Engineer: Which surface does the binder cover? The target is a gammaproteobacterial L-serine ammonia-lyase, and the design is a 93-residue minibinder.

Target sequence: MISAFDMVSIGIDPSSSHTVGPMRAAFRFSKLLQQKKVLDRVSHVKTELFGSLAQTEISHGSCKAVLLGLAGFEPETIDPEIVDAFLLQVETTQRLSLLGVHDSSFPRQNAITFHGPQTLPDHANAMELRAYNGEELLLSQIYYSVGGGFIVNKRKWNR

Starting binder sequence: NVLKRIIKFYFKLHDKLSDYLDDYQEKKEVSDKVIKKIIKLQGKAAKKISREVKEIEDEYGAKDEKKFEKEAKKAIKKNLKELKKSIEKVLNQ

Predicted structure:
């Protein structure tokens, strides 16, 4: 049996940098919305995936990880038995409950954008999360998934 | 279960380091070059922690789960403390 140490050693496993990291980044983004006292104003969150996170075979896991993270799930405590039901609920309702406490719109076609081989300047495994109220941008963050479940946030220059 | 407690401890400490870096960046701009260095430092630390915790599991795992948990948390804490110092050094260059 693969031990739970695979989470601790995931820096050498590409699948963990594509799922665990993105989930933690998305969770931290939702928490940041709450800390900045803008969470209750969010109508929707857009996600942009770059490099390896946007590749066809990887992107399915990364999308699930982002949705789960935004909803308040964390990789170390999530119950795997609820994942399929949660994802089905998001797909059928086109709504996503941020941190489980704030309902937001999740239109399937526009919520997650894949940039294929395009990379951001600092690292190949990157994502950008943007929270909106209608057309108003409330918060934007870039996250790099660096292995071992570790993430690095880069603050945008004009903030 | 002991493995879940160790993993939770690992991510709790990394979250504190992420908070530190987030707070730093709210006050000072950090260049792309410095971010790339921090990315490398974090990847290296993750590999070192994985190796050390595996060695501790091999020695104590099923034989003494309390000792395994204690030693694993100690190794994680030491490595993340060292990682934070390395990040601070790079931020001050």
């Amino acid at each position: 049996m693969i031990s739970a140490f695979d989470m601790v050693s995931i820096g050498i496993d590409p699948s963990s940098s594509h799922t665990v990291g993105p989930m933690r980044a998305a969770f931290r983004f939702s928490k940041l919305l709450q800390q900045k006292k803008v969470l209750d104003r969010v109508s929707h969150v857009k996600t942009e995936l770059f490099g390896s996170l946007a590749q066809t075979e990887i992107s399915h896991g990364s999308c699930k990880a982002v949705l789960l993270g935004l909803a308040g799930f964390e990789p170390e405590t999530i119950d795997p038995e609820i994942v399929d039901a949660f994802l089905l609920q998001v797909e059928t309702t086109q709504r996503l409950s941020l941190l489980g406490v704030h309902d937001s719109s999740f239109p399937r076609q526009n919520a997650i954008t894949f940039h294929g081989p395009q990379t951001l300047p600092d690292h190949a495994n990157a994502m950008e999360l943007r929270a909106y109220n209608g057309e108003e941008l409330l918060l934007s963050q870039i996250y790099y998934s660096v292995g071992g479940g570790f993430i690095v946030n880069k603050r945008k220059w004009n903030r | 279960n002991v493995l879940k407690r160790i993993i939770k401890f690992y991510f709790k400490l990394h979250d504190k380091l992420s908070d530190y870096l987030d707070d730093y960046q709210e006050k000072k701009e950090v260049s792309d070059k410095v971010i790339k260095k921090i990315i490398k430092l974090q990847g290296k630390a993750a590999k070192k922690i994985s190796r050390e915790v595996k060695e501790i599991e091999d020695e104590y795992g099923a034989k003494d789960e309390k000792k395994f948990e204690k030693e694993a948390k100690k190794a994680i804490k030491k490595n993340l403390k060292e990682l934070k110092k390395s990040i601070e050094k790079v931020l001050n260059q």

Analyst: It covers the target's strands and loops from Y144 to W157, including nonpolar F150 and V152, and a neighboring charged patch around R24, R28 and E76. Binder helices 1 and 2 make most of the contacts. Every structure and outcome here is computed, and none is measured.

Engineer: The first mutant has F11H and E57Y. In helix 1, F11 lies against the target's M7, V20, R24, E76 and G149, while E57 in helix 2 grazes its S3 and F5. Does the pair benefit binding?

Analyst: No, it is predicted to be detrimental. H11 hydrogen-bonds to target R24 and E76 but leaves M7, V20 and G149, and Y57 finds no steady partner. Polar bonds may be poor compensation for the lost packing, though the two mutations can't be separated.

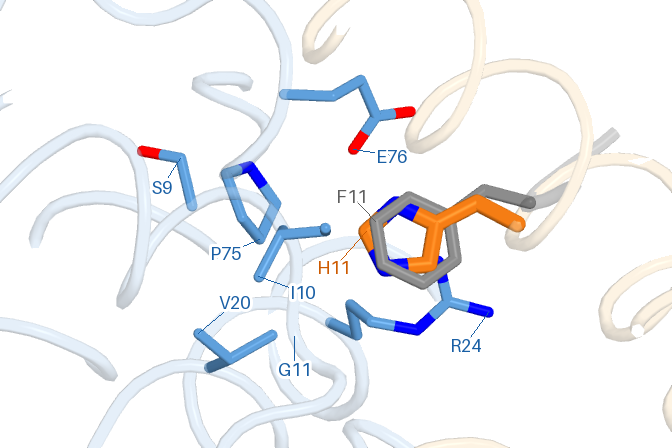
F11H is shown near target V20, R24 and E76, with the old side chain gray, the new one orange and target residues blue. Throughout, dashed lines are the polar contacts of just the one model drawn; a bond that most other predictions lack is treated as absent in the text.

Engineer: Take D32P with A46R, both in helix 2. D32 forms a salt bridge with target K154 and sits near the like-charged D122; A46 touches target F150. Are they likely to strengthen binding?

Analyst: No, they probably weaken it greatly. The prediction can't place this binder with confidence, so there are no new contacts to read. Proline can disturb a helix, and arginine could crowd a spot that fits alanine; either might be responsible.

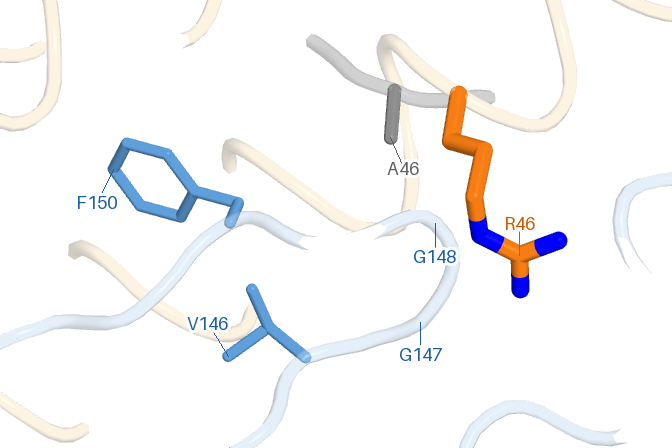
A46R is shown with target V146, G147, G148 and F150.

Engineer: With F11I and E57T, replacing the same ring and the same marginal glutamate, would the binder hold on more firmly?

Analyst: No, much less firmly in the model. I11 keeps only target R24 and E76, T57 brushes target I2, and binder K8 loses target E76. Isoleucine is hydrophobic but perhaps too short to reach what the ring does, although E57T may contribute.

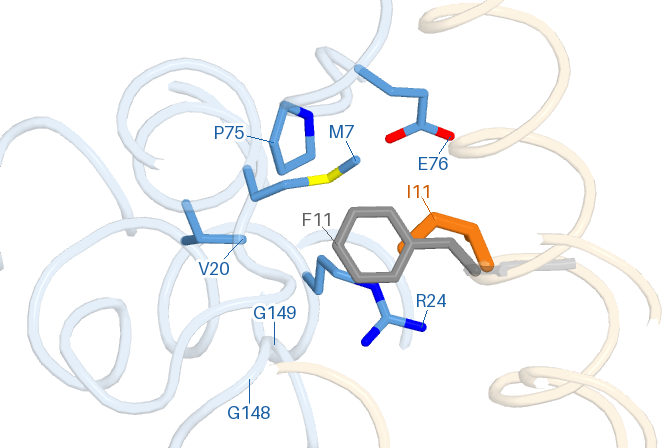
F11I is shown with target M7, V20, R24, E76 and G149.

Engineer: Q42, in helix 2, rests against target F150 and V152. Would I regret ordering Q42M?

Analyst: No, predicted binding improves, and this mutant becomes the current lead. M42 contacts just V152 of those two, while binder H14 gains a hydrogen bond to the backbone of target I151. A flexible, nonpolar side chain plausibly suits this greasy strand better than an amide, which must shed water to sit there.

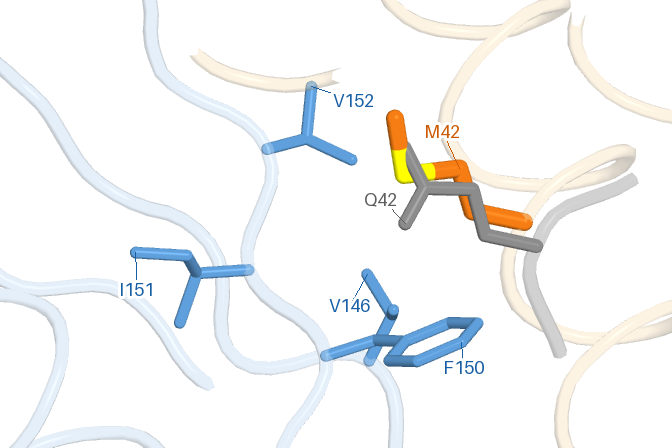
Q42M is shown with target V146, F150, I151 and V152.

Engineer: S18 in helix 1 touches target R28. Is S18H expected to raise affinity?

Analyst: No real change is expected, so S18 stays. H18 reaches target R28, F150 and I151, bonding to the I151 backbone. But binder H14 loses its own bond there, and binder Y10 and F11 give up target F150 and G149, respectively. The gains and losses seem to cancel.

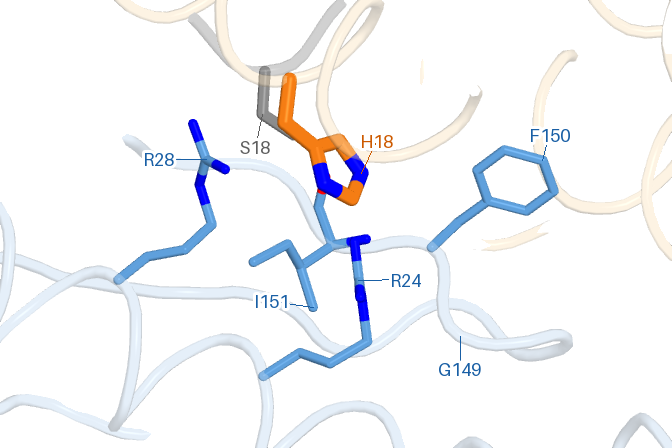
S18H is shown with target R28, F150 and I151.

Engineer: In helix 1, D15 forms salt bridges with target R24 and R28, and D22 pairs with R28 and hydrogen-bonds to target N153. How does D15Y with D22H compare with the current lead?

Analyst: It is predicted to fall far behind. Y15 leans on R24 and H22 on R28, keeping the N153 bond, but the salt bridges are gone. The binder shifts, and its I7, K8 and Y10 lose contacts. Removing both charges, adding bulk, or the combination could explain it.

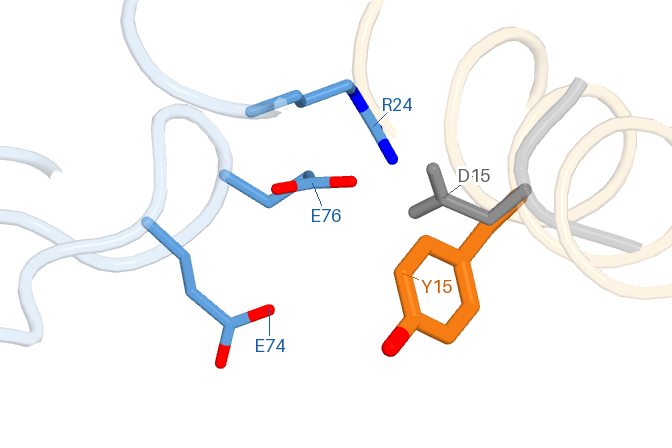
D15Y is shown near target R24, E74 and E76, with the old binder laid onto the new pose.

Engineer: Can F11K with K36T be called beneficial? In the current lead, F11 touches target V20, R24, E76 and G149, and the binder's K36, in helix 2, touches target D122.

Analyst: No, the model finds it highly detrimental. K11 forms a salt bridge with target E74 and keeps E76, but leaves the rest. T36 only skims target P121, and binder D15 loses target R24. All three replacements of F11 lose V20 and G149, which points to the ring's fit, although each comes with a second mutation.

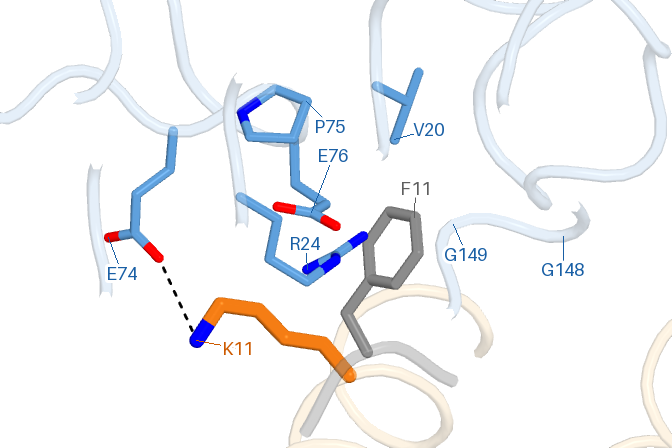
F11K is shown with target V20, R24, E74 and E76.

Engineer: Y10 in helix 1 lies against target F5, G148 and F150, and hydrogen-bonds to the G148 backbone. Is Y10F likely to tighten binding?

Analyst: No, it probably loosens it. F10 retains only F150. Without the hydroxyl there is no bond to G148, and a ring this large may need that tether to sit well.

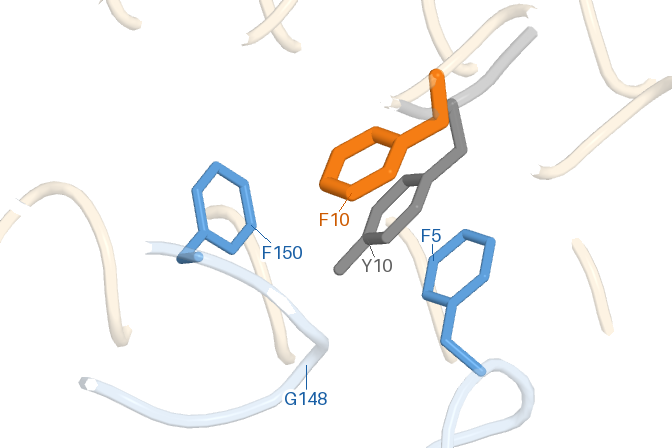
Y10F is shown with target F5, G148 and F150.

Engineer: Suppose D32P comes alone. D32 still touches target D122 and pairs with K154. Would the grip be firmer?

Analyst: No, the predicted grip is far weaker. P32 hardly reaches either residue, and binder I35 also loses K154. The missing salt bridge, an altered start to helix 2, or both may be the cause. Since proline is this costly alone, the earlier pair says little about A46R.

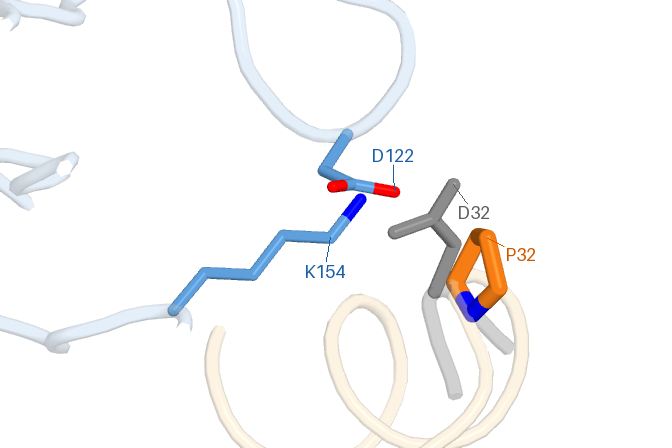
D32P is shown with target D122 and K154.

Engineer: K54 in helix 2 contacts target M1. Is K54L an order I'd regret?

Analyst: Probably, as modelled binding gets worse. L54 still contacts M1, and binder L3 even gains target M7. The contacts don't explain the decline.

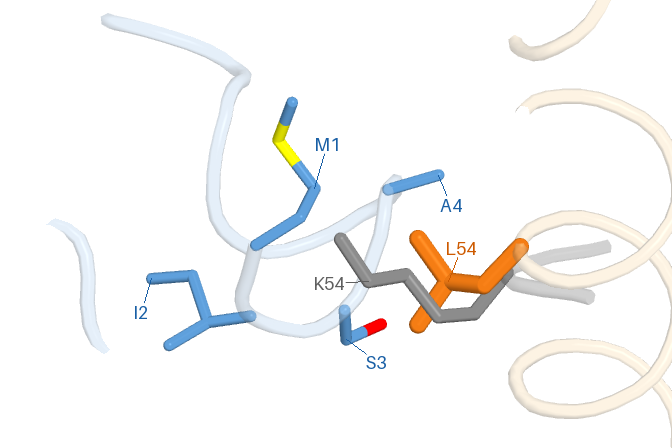
K54L is shown with target M1, I2, S3 and A4.

Engineer: Should I expect higher affinity from L21V with Q25E, in helix 1? L21 grazes target V152 and N153. Q25 lies along target R155 and hydrogen-bonds to the backbones of N153 and R155.

Analyst: No, a large decrease is expected. E25 keeps R155 but loses the N153 bond, V21 makes no lasting contact, and binder I38 comes off target V152. Glutamine can both donate and accept hydrogen bonds, whereas charged glutamate only accepts, which may matter against a backbone. Valine, shorter and less suited to helices, could share the blame.

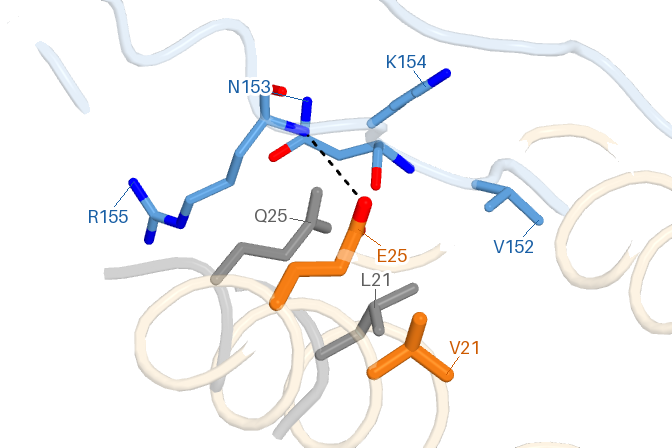
Q25E and L21V are shown with target V152, N153, K154 and R155.

Engineer: M42 sits against target V152. Where does M42F stand relative to the current lead?

Analyst: Behind it, by prediction. F42 touches both F150 and V152 on the target, and binder H14 picks up target R24, so more contact isn't automatically better. With methionine also ahead of glutamine, the site seems to prefer a side chain that is both nonpolar and pliable.

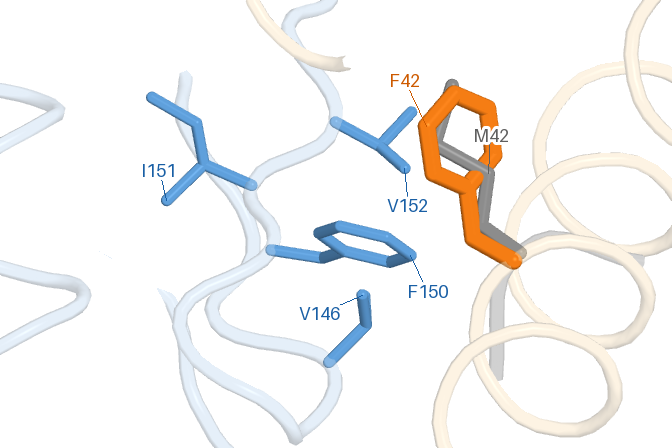
M42F is shown with target V146, F150, I151 and V152.

Engineer: D15 pairs with target R24 and R28, and E26, also in helix 1, with the target's K36 and R155. Does D15N with E26A help engagement?

Analyst: No, it is predicted to be inconsequential, and it isn't kept. N15 hydrogen-bonds to R24, A26 just brushes R155, and binder H14 trades target I151 for R24, G148 and G149. Either these salt bridges add little or the rearrangement compensates. That suggests lost charge at position 15 isn't the whole explanation for the D15Y and D22H result.

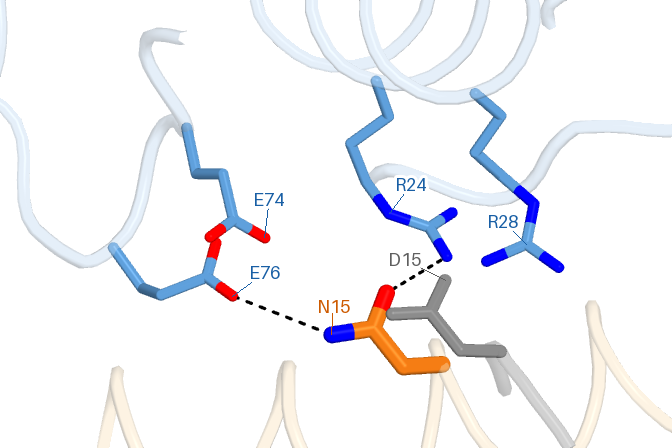
D15N is shown with target R24, R28, E74 and E76.

Engineer: In helix 3, I76 has no steady target contact and L83 only skims target F150. Are I76F and L83V likely to strengthen binding?

Analyst: No, they are probably neutral, and the current lead stands. Neither new residue holds a target contact, though binder H14 gains target R24. These positions appear too peripheral to matter much.

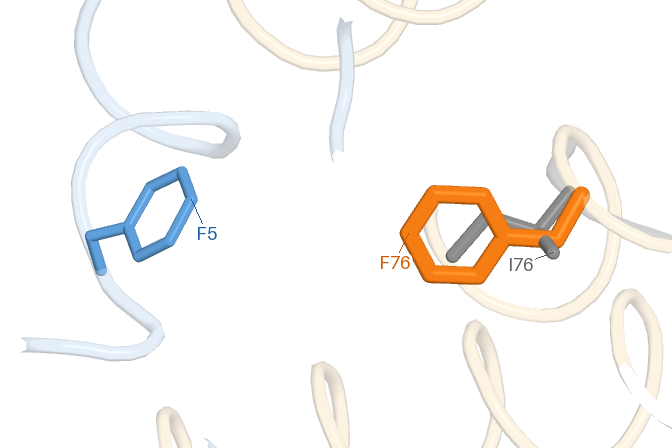
I76F is shown with target F5.

Engineer: Y10 has its contacts with target F5, G148 and F150, including the backbone bond, and S18 touches target R28. With Y10N and S18L, would the binder hold more firmly?

Analyst: Yes, more firmly in the model, and both mutations join Q42M in the current lead. N10 keeps only F150, L18 touches target R28 and I151, and binder F11 and I49 now reach F150. Leucine may add useful nonpolar contact without displacing H14 as histidine does. N10 lacks the G148 bond just as F10 does, but its smaller size may let neighbors close in. Neither mutation is tested alone, so the credit goes to the pair.

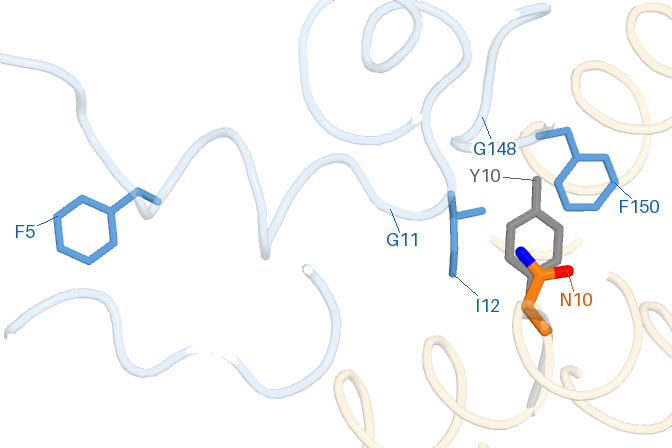
Y10N is shown with target F5, G148 and F150.

Engineer: K27 in helix 1 makes glancing contact with target W157. Would I regret K27E?

Analyst: Not really, since predicted binding is about the same; K27 stays. E27 has no steady target contact, and charge reversal presumably matters little at this edge.

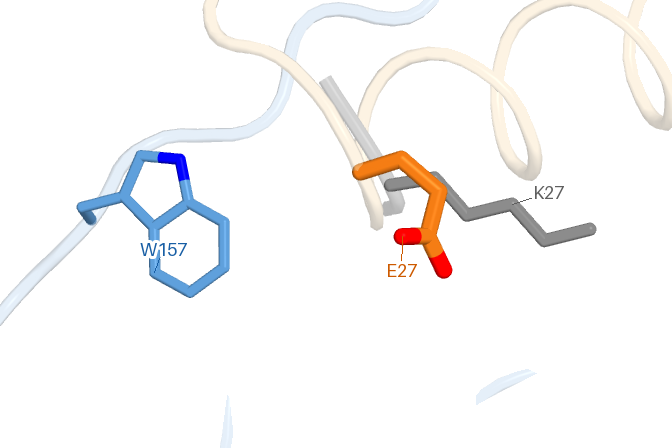
K27E is shown with target W157.

Engineer: K8 in helix 1 touches target E76. Is K8Q expected to increase affinity?

Analyst: No, little change is expected, and it isn't carried forward. Q8 touches E76 too, so that contact apparently doesn't need a positive charge.

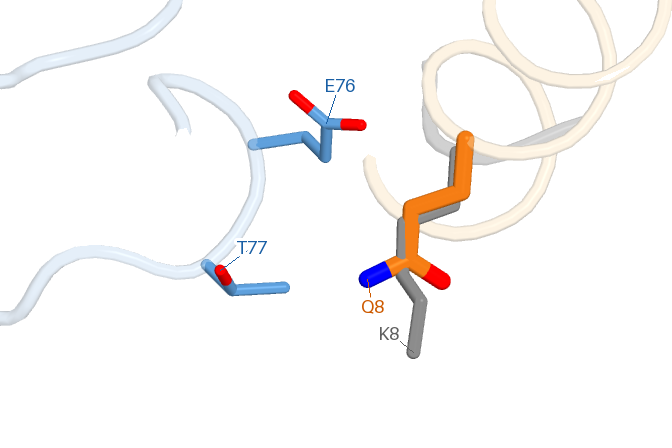
K8Q is shown with target E76 and T77.

Engineer: Which design comes out best overall?

Analyst: The one with Y10N, S18L and Q42M. It is predicted to bind far better than the starting design, with a confidently modelled interface.

Its sequence is: NVLKRIIKFNFKLHDKLLDYLDDYQEKKEVSDKVIKKIIKLMGKAAKKISREVKEIEDEYGAKDEKKFEKEAKKAIKKNLKELKKSIEKVLNQ

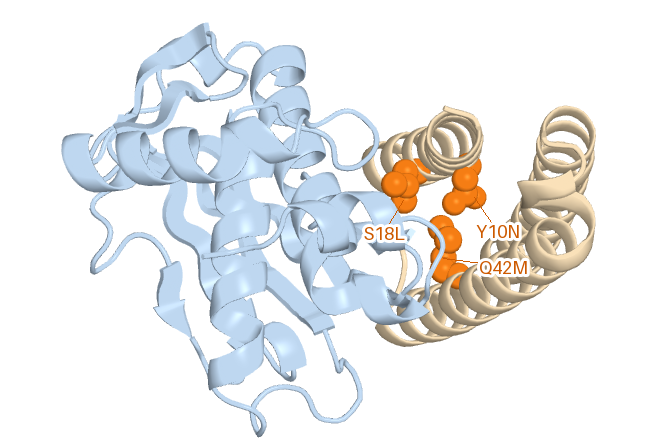
The final complex is shown with the target pale blue, the binder pale orange and the side chains that differ from the start as orange spheres.

Engineer: So what does this target want from a binder?

Analyst: The predictions favor nonpolar cover over the target's F150, I151 and V152. On the binder, that means flexible methionine at 42 and leucine at 18 paired with asparagine at 10, supported by I38, I39, A46, I49 and L80. They also favor keeping phenylalanine at 11, which spans target V20, R24, E76, G149 and F150.

Around that core, the best model has binder H14 and Q25 hydrogen-bonding to the target backbone, D15, D19 and D22 facing the target's R24 and R28 patch, and D32 pairing with target K154. Binder positions 8 and 27 tolerate the changes tried, as do the pairs D15N with E26A and I76F with L83V.

The predictions argue against proline at 32, phenylalanine at 10 or 42, and leucine at 54. On evidence from paired mutations only, they also discourage replacing F11, putting rings at both 15 and 22, and combining L21V with Q25E.